# A nanobody against a Bacillus cereus group DUF1433 protein

The target was a DUF1433 domain-containing protein from the Bacillus cereus group.

Target sequence: MTIIIIFFIGWCKNENNKEEEIINKAKEETIQYFKKTEGIDVTITDHEFGPKDFQTISISGYVTNDKTKEFTASVQYANNYHIGSISTTKNLELKN

Starting nanobody: EVQLVESGGGLVQAGGSLRLSCVASGINIKNGLVAWYRQPPGNERDWVATIVEGRTYYADSVKGRFTVSRDNAKNTLYLQMNSLEPEDTATYYCWDFNFNIWGQGTLVTVSS

Every structure and outcome here came from a computational prediction, and none was confirmed by experiment.

## CDR3 and CDR1 along the target's strands

Step 1 made a double replacement in the binder's CDR3, D96->F/F99->I, numbered sequentially along the chain. D96 had hydrogen-bonded to target S87, while F99 had rested against target F71, T72, S87 and T88. Computed binding went down sharply, and the nanobody could no longer be placed with confidence. The loss of a polar contact, of an aromatic ring, or of both may have been responsible. The starting design remained the current lead.

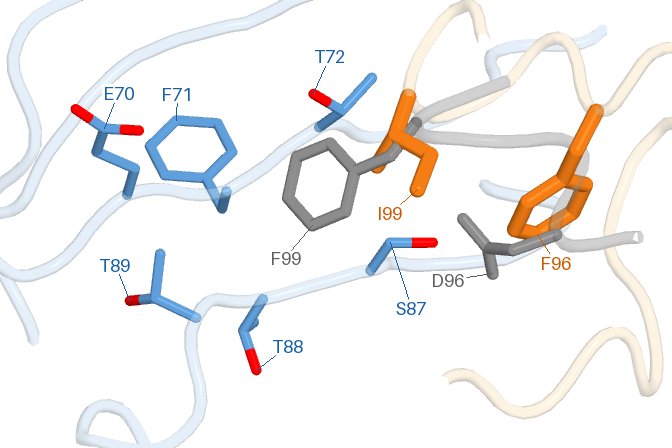
D96->F/F99->I near target F71, T72, S87 and T88, with old side chains in gray, new ones in orange and target residues in blue. Each close-up shows one of several predicted models, with close polar atoms joined by dashes; a bond that most other predictions lack is treated as absent in the text.

Step 2 changed only the ring lying against target F71 and T72, with F99->Q. The result was a large drop in computed binding, with no reliable pose. Glutamine is flexible and polar, and probably made a poor substitute for a flat, nonpolar surface.

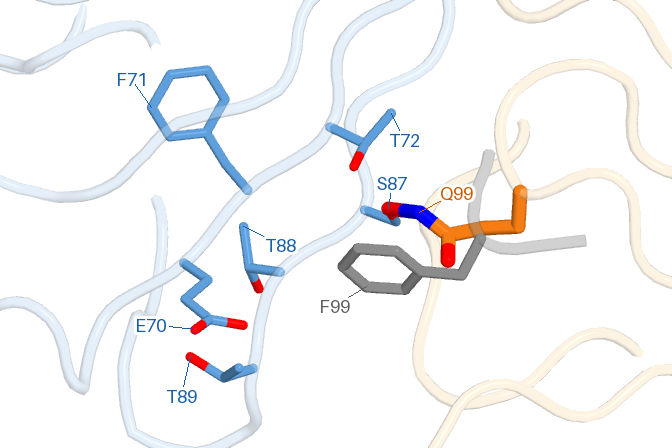
F99->Q beside target F71, T72, S87 and T88.

Step 3 took us over to CDR1, with N28->S. This asparagine had paired backbone to backbone with target T88, and had also hydrogen-bonded to that threonine and to the main chain of target T89, K90 and L92. Computed binding fell a long way, and the placement became uncertain. Serine can form hydrogen bonds too, but it may have been too short to span that network.

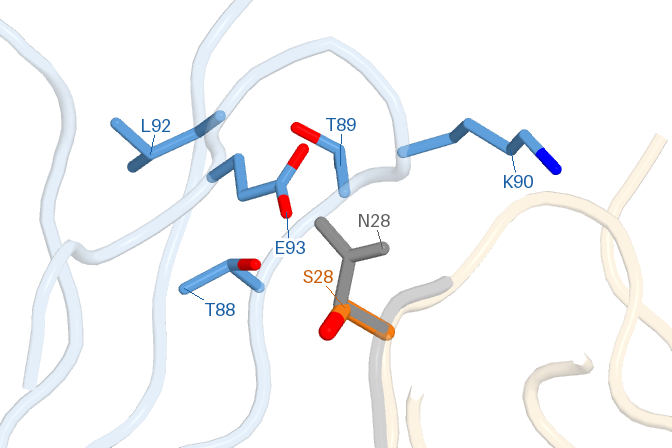
N28->S, laid onto the earlier design's pose, near target T88, T89, K90 and L92.

Back in CDR3, step 4 was F99->Y, which added a single hydroxyl to the ring touching target F71, T72, S87 and T88. Computed binding went down steeply, leaving no dependable contacts to inspect. Since the ring was still there, aromatic character alone was evidently insufficient. Taken with the glutamine result, this suggested a snug site with little tolerance for polar groups.

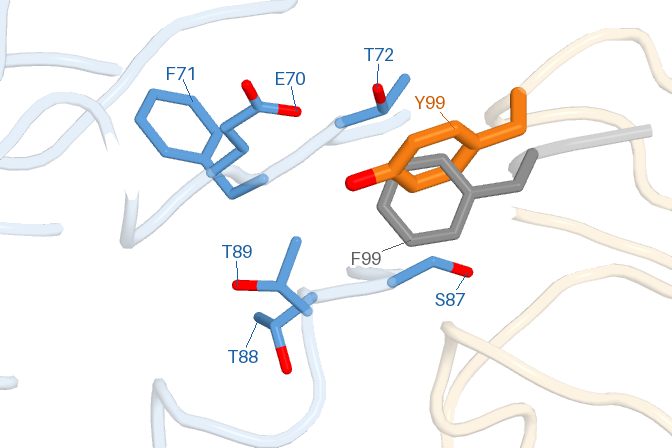
F99->Y with target F71, T72, S87 and T88.

Step 5 involved both loops: I27->L/N98->F. Binder I27 had only grazed target T88, T89 and K90. Binder N98 had sat against target T72 and S85 through S87, with hydrogen bonds to T72, S85 and S87. Computed binding went down, and no trustworthy pose emerged. A phenyl ring may have been too bulky at position 98, although its effect could not be separated from the leucine's.

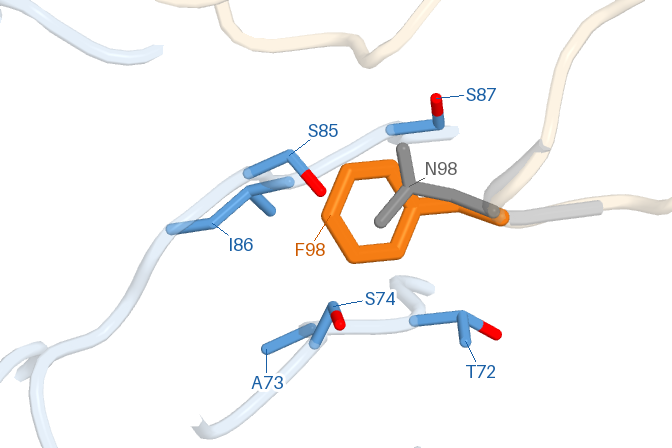
N98->F, laid onto the earlier design's pose, among target T72 to S74 and S85 to S87.

Next door, step 6 tried F97->N on a binder ring that had leaned on target S74. Down went computed binding, by a wide margin, and the complex was left poorly defined. The small amide probably could not cover the face of the target's strand as the ring had.

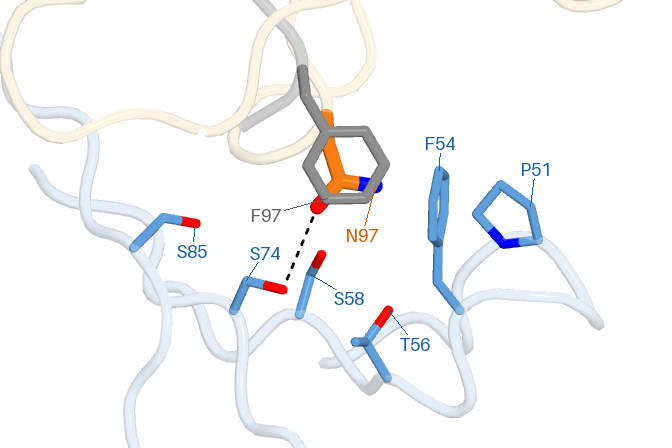
F97->N near target T56, S58, S74 and S85.

Step 7 was I27->P, at the CDR1 residue that just brushed target T88 through K90. Computed binding dropped heavily, with no convincing placement. Why would such a light contact matter? Its binder neighbours, G26 and N28, both paired with the target's backbone, and proline's restricted geometry may have bent them out of line.

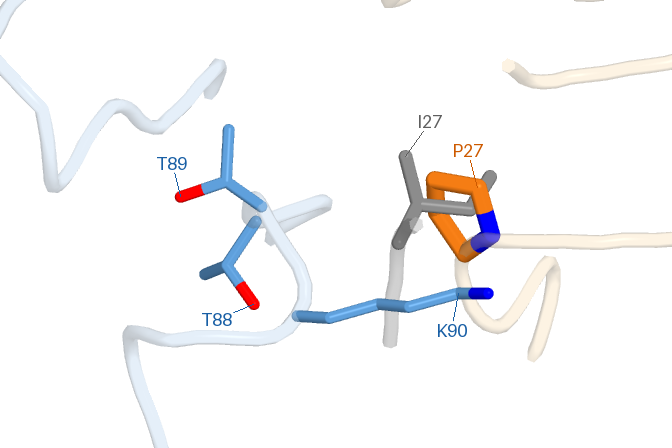
I27->P alongside target T88, T89 and K90.

## The backbone pairing with target I86 to K90

Still on the starting design, step 8 combined G32->N/F97->W. The glycine had made a main-chain hydrogen bond with target I86, and the phenylalanine had touched target S74. There was a large fall in computed binding, and the pose was unresolved. Both replacements added bulk, so either could have crowded the interface.

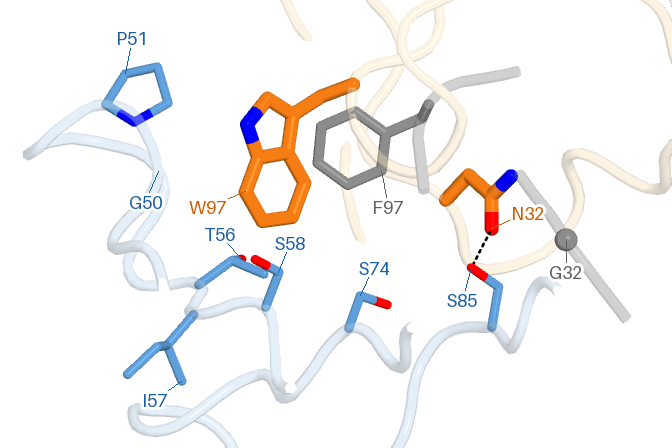
G32->N/F97->W with target residues including T56, S58, S74 and S85.

Step 9 changed that glycine alone, G32->L, where it paired with target I86. Computed binding went far down, again without a credible pose. Glycine takes up little room and allows backbone angles that other residues resist, and the pairing may have depended on either property.

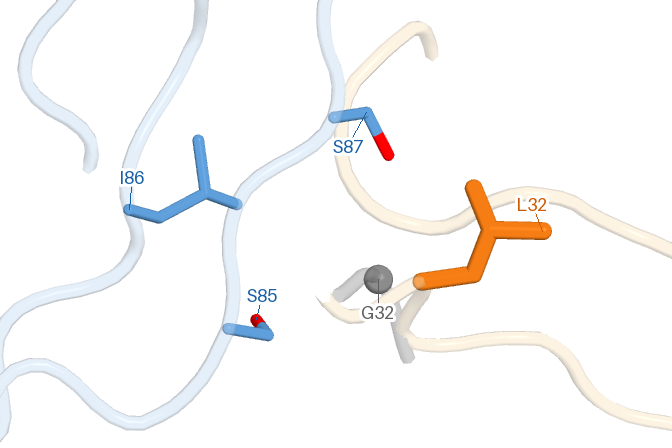
G32->L, laid onto the earlier design's pose, beside target S85, I86 and S87.

Step 10 replaced another CDR1 glycine, G26->D, whose backbone had bonded to that of target K90. Computed binding went up, and this variant became the current lead. D26 kept the backbone bond, and further along the loop binder K30 gained a salt bridge with target E93. A negative charge near the target's lysine may have been favorable, or the loop may have settled differently, but the aspartate showed no salt bridge of its own.

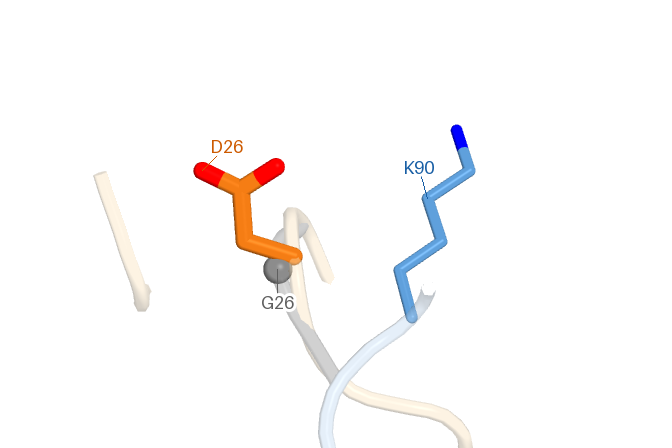
G26->D beside target K90, with the old binder laid onto the new pose.

With D26 carried forward, step 11 was N28->Q/N31->V. Binder N28 had been hydrogen-bonding with target T88, T89 and L92. Binder N31 had paired with and lain against target I86, while also bonding to the backbone of target N96. Computed binding plunged, and the contacts could not be read reliably. Glutamine may have carried its amide too far out, and valine has no polar side chain to offer, but the blame could not be divided.

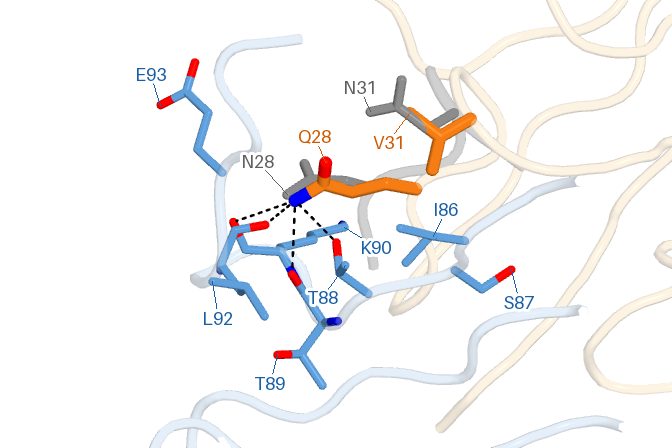
N28->Q/N31->V along target I86 to K90, L92 and E93.

## In and behind the interface around target S74 and S85

Step 12 made neighbouring replacements in CDR3, F97->Y/N98->P. As we saw, F97 had rested on target S74, and N98 had hydrogen-bonded to target T72, S85 and S87 while also touching I86. Computed binding rose strongly, and both replacements entered the current lead.

Y97 stayed against target S74, and P98 nestled across two target strands, T72 through S74 and S85 through S87. Elsewhere, binder F99 gained a backbone hydrogen bond to target S87, and binder N31 came into contact with target L94. Proline's compact ring plausibly fitted the surface and stiffened the loop, outweighing the asparagine's lost hydrogen bonds. This step alone could not tell us which replacement mattered.

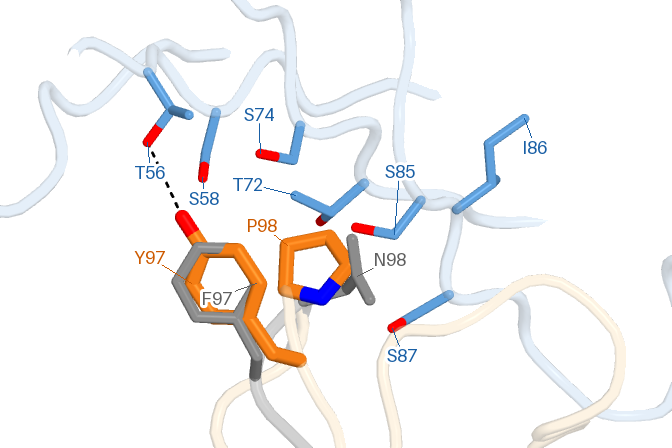
F97->Y/N98->P with target T72, S74 and S85 to S87.

Step 13 tried G32->N by itself on this new background, at the glycine paired with target I86. Computed binding went down a great deal, and no clear pose remained. A polar side chain had now fared like the nonpolar leucine, which pointed toward space or backbone shape as the constraint.

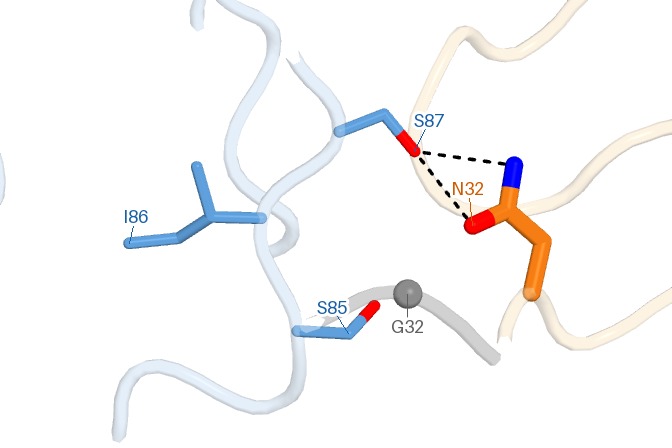
G32->N next to target S85, I86 and S87.

Step 14 brought us to CDR2, with V52->E/E53->N. The valine had made only glancing contact with target G84 and S85. The glutamate had hydrogen-bonded to target H82 and lain against both H82 and G84. Computed binding fell sharply.

Here we did have contacts to examine. E52 pressed on target G84 and S85, and N53 bonded to the backbone of G84, but no longer engaged H82. Binder W95 and Y97 picked up target F54, and Y97 also reached target G50. Meanwhile, binder N31 lost its packing with target I86 and L94, and binder P98 lost target A73. The nanobody seemed to have shifted at the expense of its central contacts, though neither replacement could be singled out.

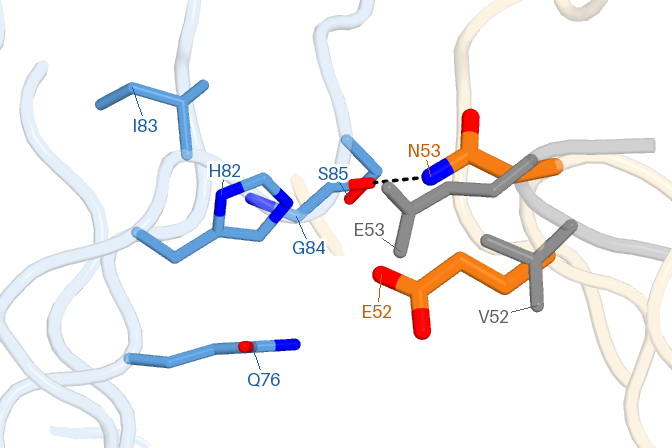
V52->E/E53->N near target H82, I83, G84 and S85.

In step 15, G32->L was applied to the current lead, again at the backbone link to target I86. The drop in computed binding was large, and the pose was doubtful. The altered CDR3 had apparently done nothing to make room for leucine here.

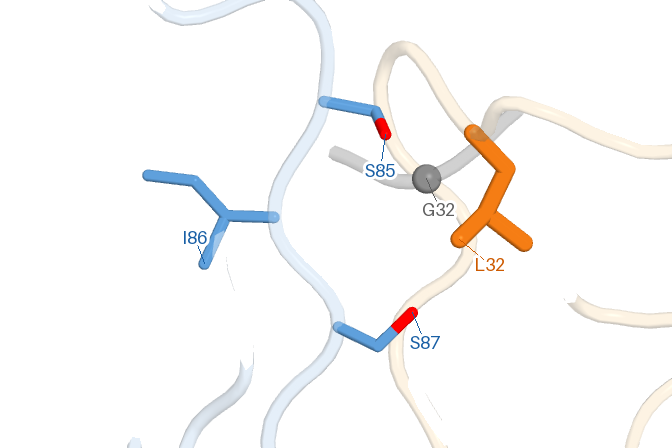
G32->L facing target S85, I86 and S87.

Step 16 was V34->N, at a binder CDR1 position with no consistent contact with the target. Up went computed binding, and N34 joined the current lead. The asparagine made no steady contact either, so the contacts did not explain the gain. An indirect effect on loop shape was one possibility.

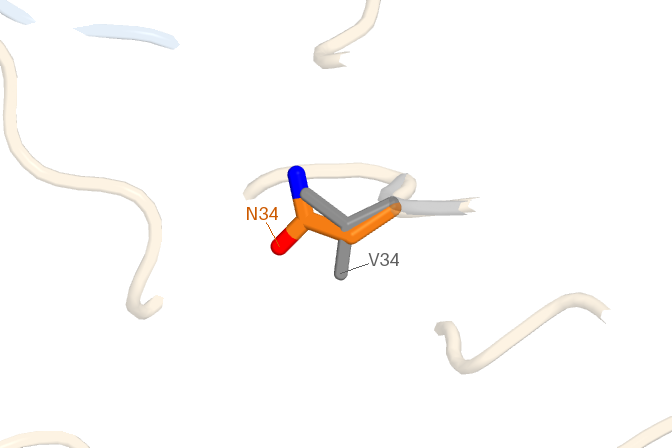
V34->N, with no target residue close enough to be drawn.

Step 17, P98->N, restored the original residue where the binder's proline had bridged target T72 through S74 and S85 through S87. Computed binding went down steeply, so the proline stayed. N98 recovered its hydrogen bonds to target T72, S85 and S87, but lacked the close fit against T72 through S74. Binder Y97 and F99 also lost their backbone bonds to target S87. Because Y97 was present on both sides of the comparison, this isolated the proline's value, which probably came from both filling the surface and aligning its neighbours.

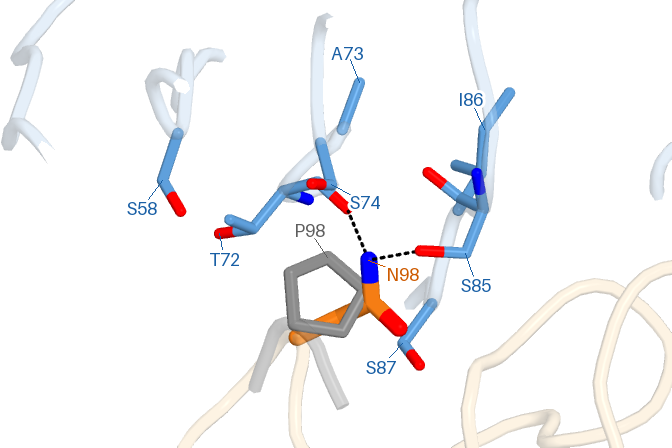
P98->N among target T72 to S74 and S85 to S87.

## The flanks at target K90 and H82

Step 18 introduced N28->Y. In the current lead, this asparagine had bonded with target T88 and the backbone of T89 and L92, while resting against K90. Computed binding went down, and the replacement was dropped.

Y28 kept the backbone pairing with target T88, lay against K90, L92 and E93, and hydrogen-bonded to E93 and the K90 backbone. Binder K30 gained contact with target E93, and binder Y97 gained a bond to target S58 while losing its backbone bond to S87. The new contacts apparently did not make up for the asparagine's precise polar fit.

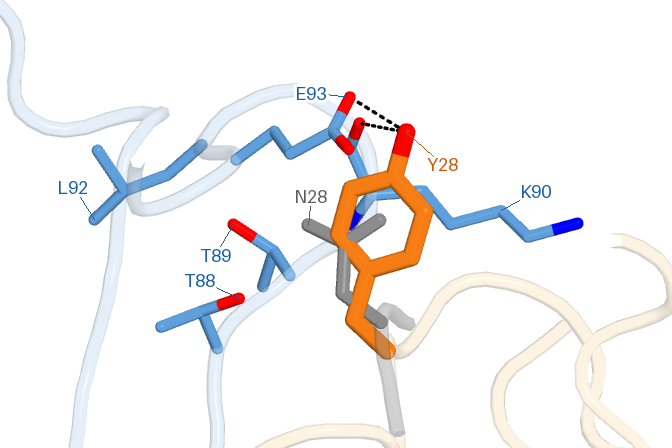
N28->Y beside target T88, K90, L92 and E93.

Step 19 paired N28->F/E53->H, changing the asparagine bonded to target T88, T89 and L92 along with the glutamate bonded to target H82. Computed binding fell far below that of the current lead, and the binder had no well-defined position. Phenylalanine's side chain could not reproduce the amide's hydrogen bonds, and histidine may have been a poorer partner for H82, but their separate effects were unknown.

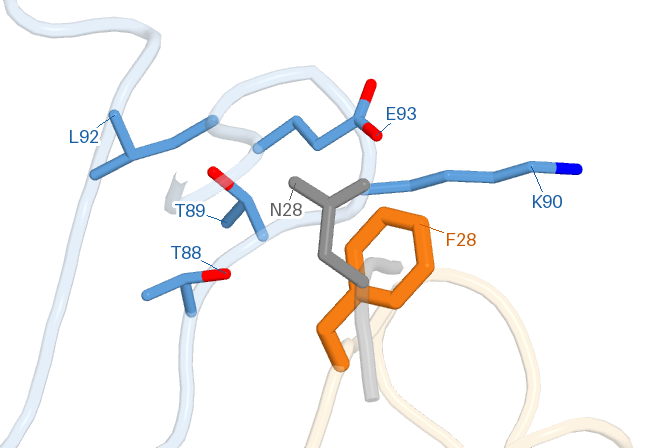
N28->F near target T88, T89, K90, L92 and E93.

## The interface as a whole

The best design was the one from step 16, carrying G26->D/V34->N/F97->Y/N98->P. Its computed binding was far above that of the start, and its interface was predicted with confidence.

Final nanobody: EVQLVESGGGLVQAGGSLRLSCVASDINIKNGLNAWYRQPPGNERDWVATIVEGRTYYADSVKGRFTVSRDNAKNTLYLQMNSLEPEDTATYYCWDYPFNIWGQGTLVTVSS

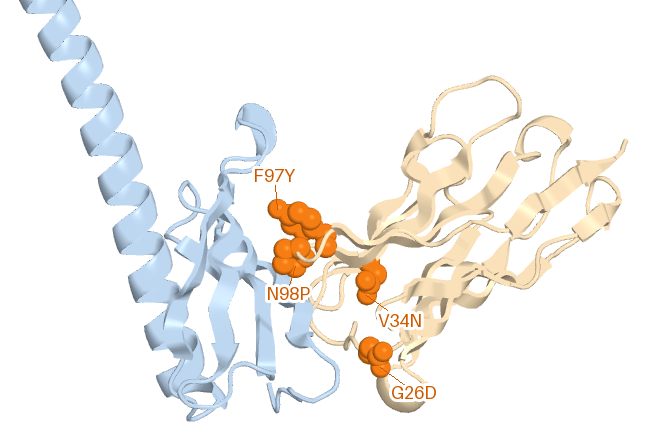
The whole final complex, with the target pale blue, the binder pale orange and the side chains that differ from the start as orange spheres.

So what did this target want? The predictions favored a CDR1 that paired its backbone with target I86, T88 and K90, through binder positions 26, 28, 31 and 32. They preferred glycine at 32 and a compact, hydrogen-bonding asparagine at 28. Aspartate at 26 helped, as did asparagine at 34 without steady contact. Binder N31, E53 and D96 supplied polar contacts to target N96, H82 and S87 respectively, and looked worth keeping, although none was replaced alone.

In CDR3, the predictions favored a run of rings across the target's strands: an aromatic residue at 97 against target S74, proline at 98, and phenylalanine at 99 against target F71 and T72. Whether tyrosine beat phenylalanine at 97 was never isolated.

The choices to avoid, as modelled, were proline at binder position 27, serine or tyrosine at 28, leucine or asparagine at 32, asparagine at 97, and glutamine or tyrosine at 99. Extra contacts were no guarantee of higher computed binding, since the variants that gained them while disturbing the fit along the target's strands fell behind.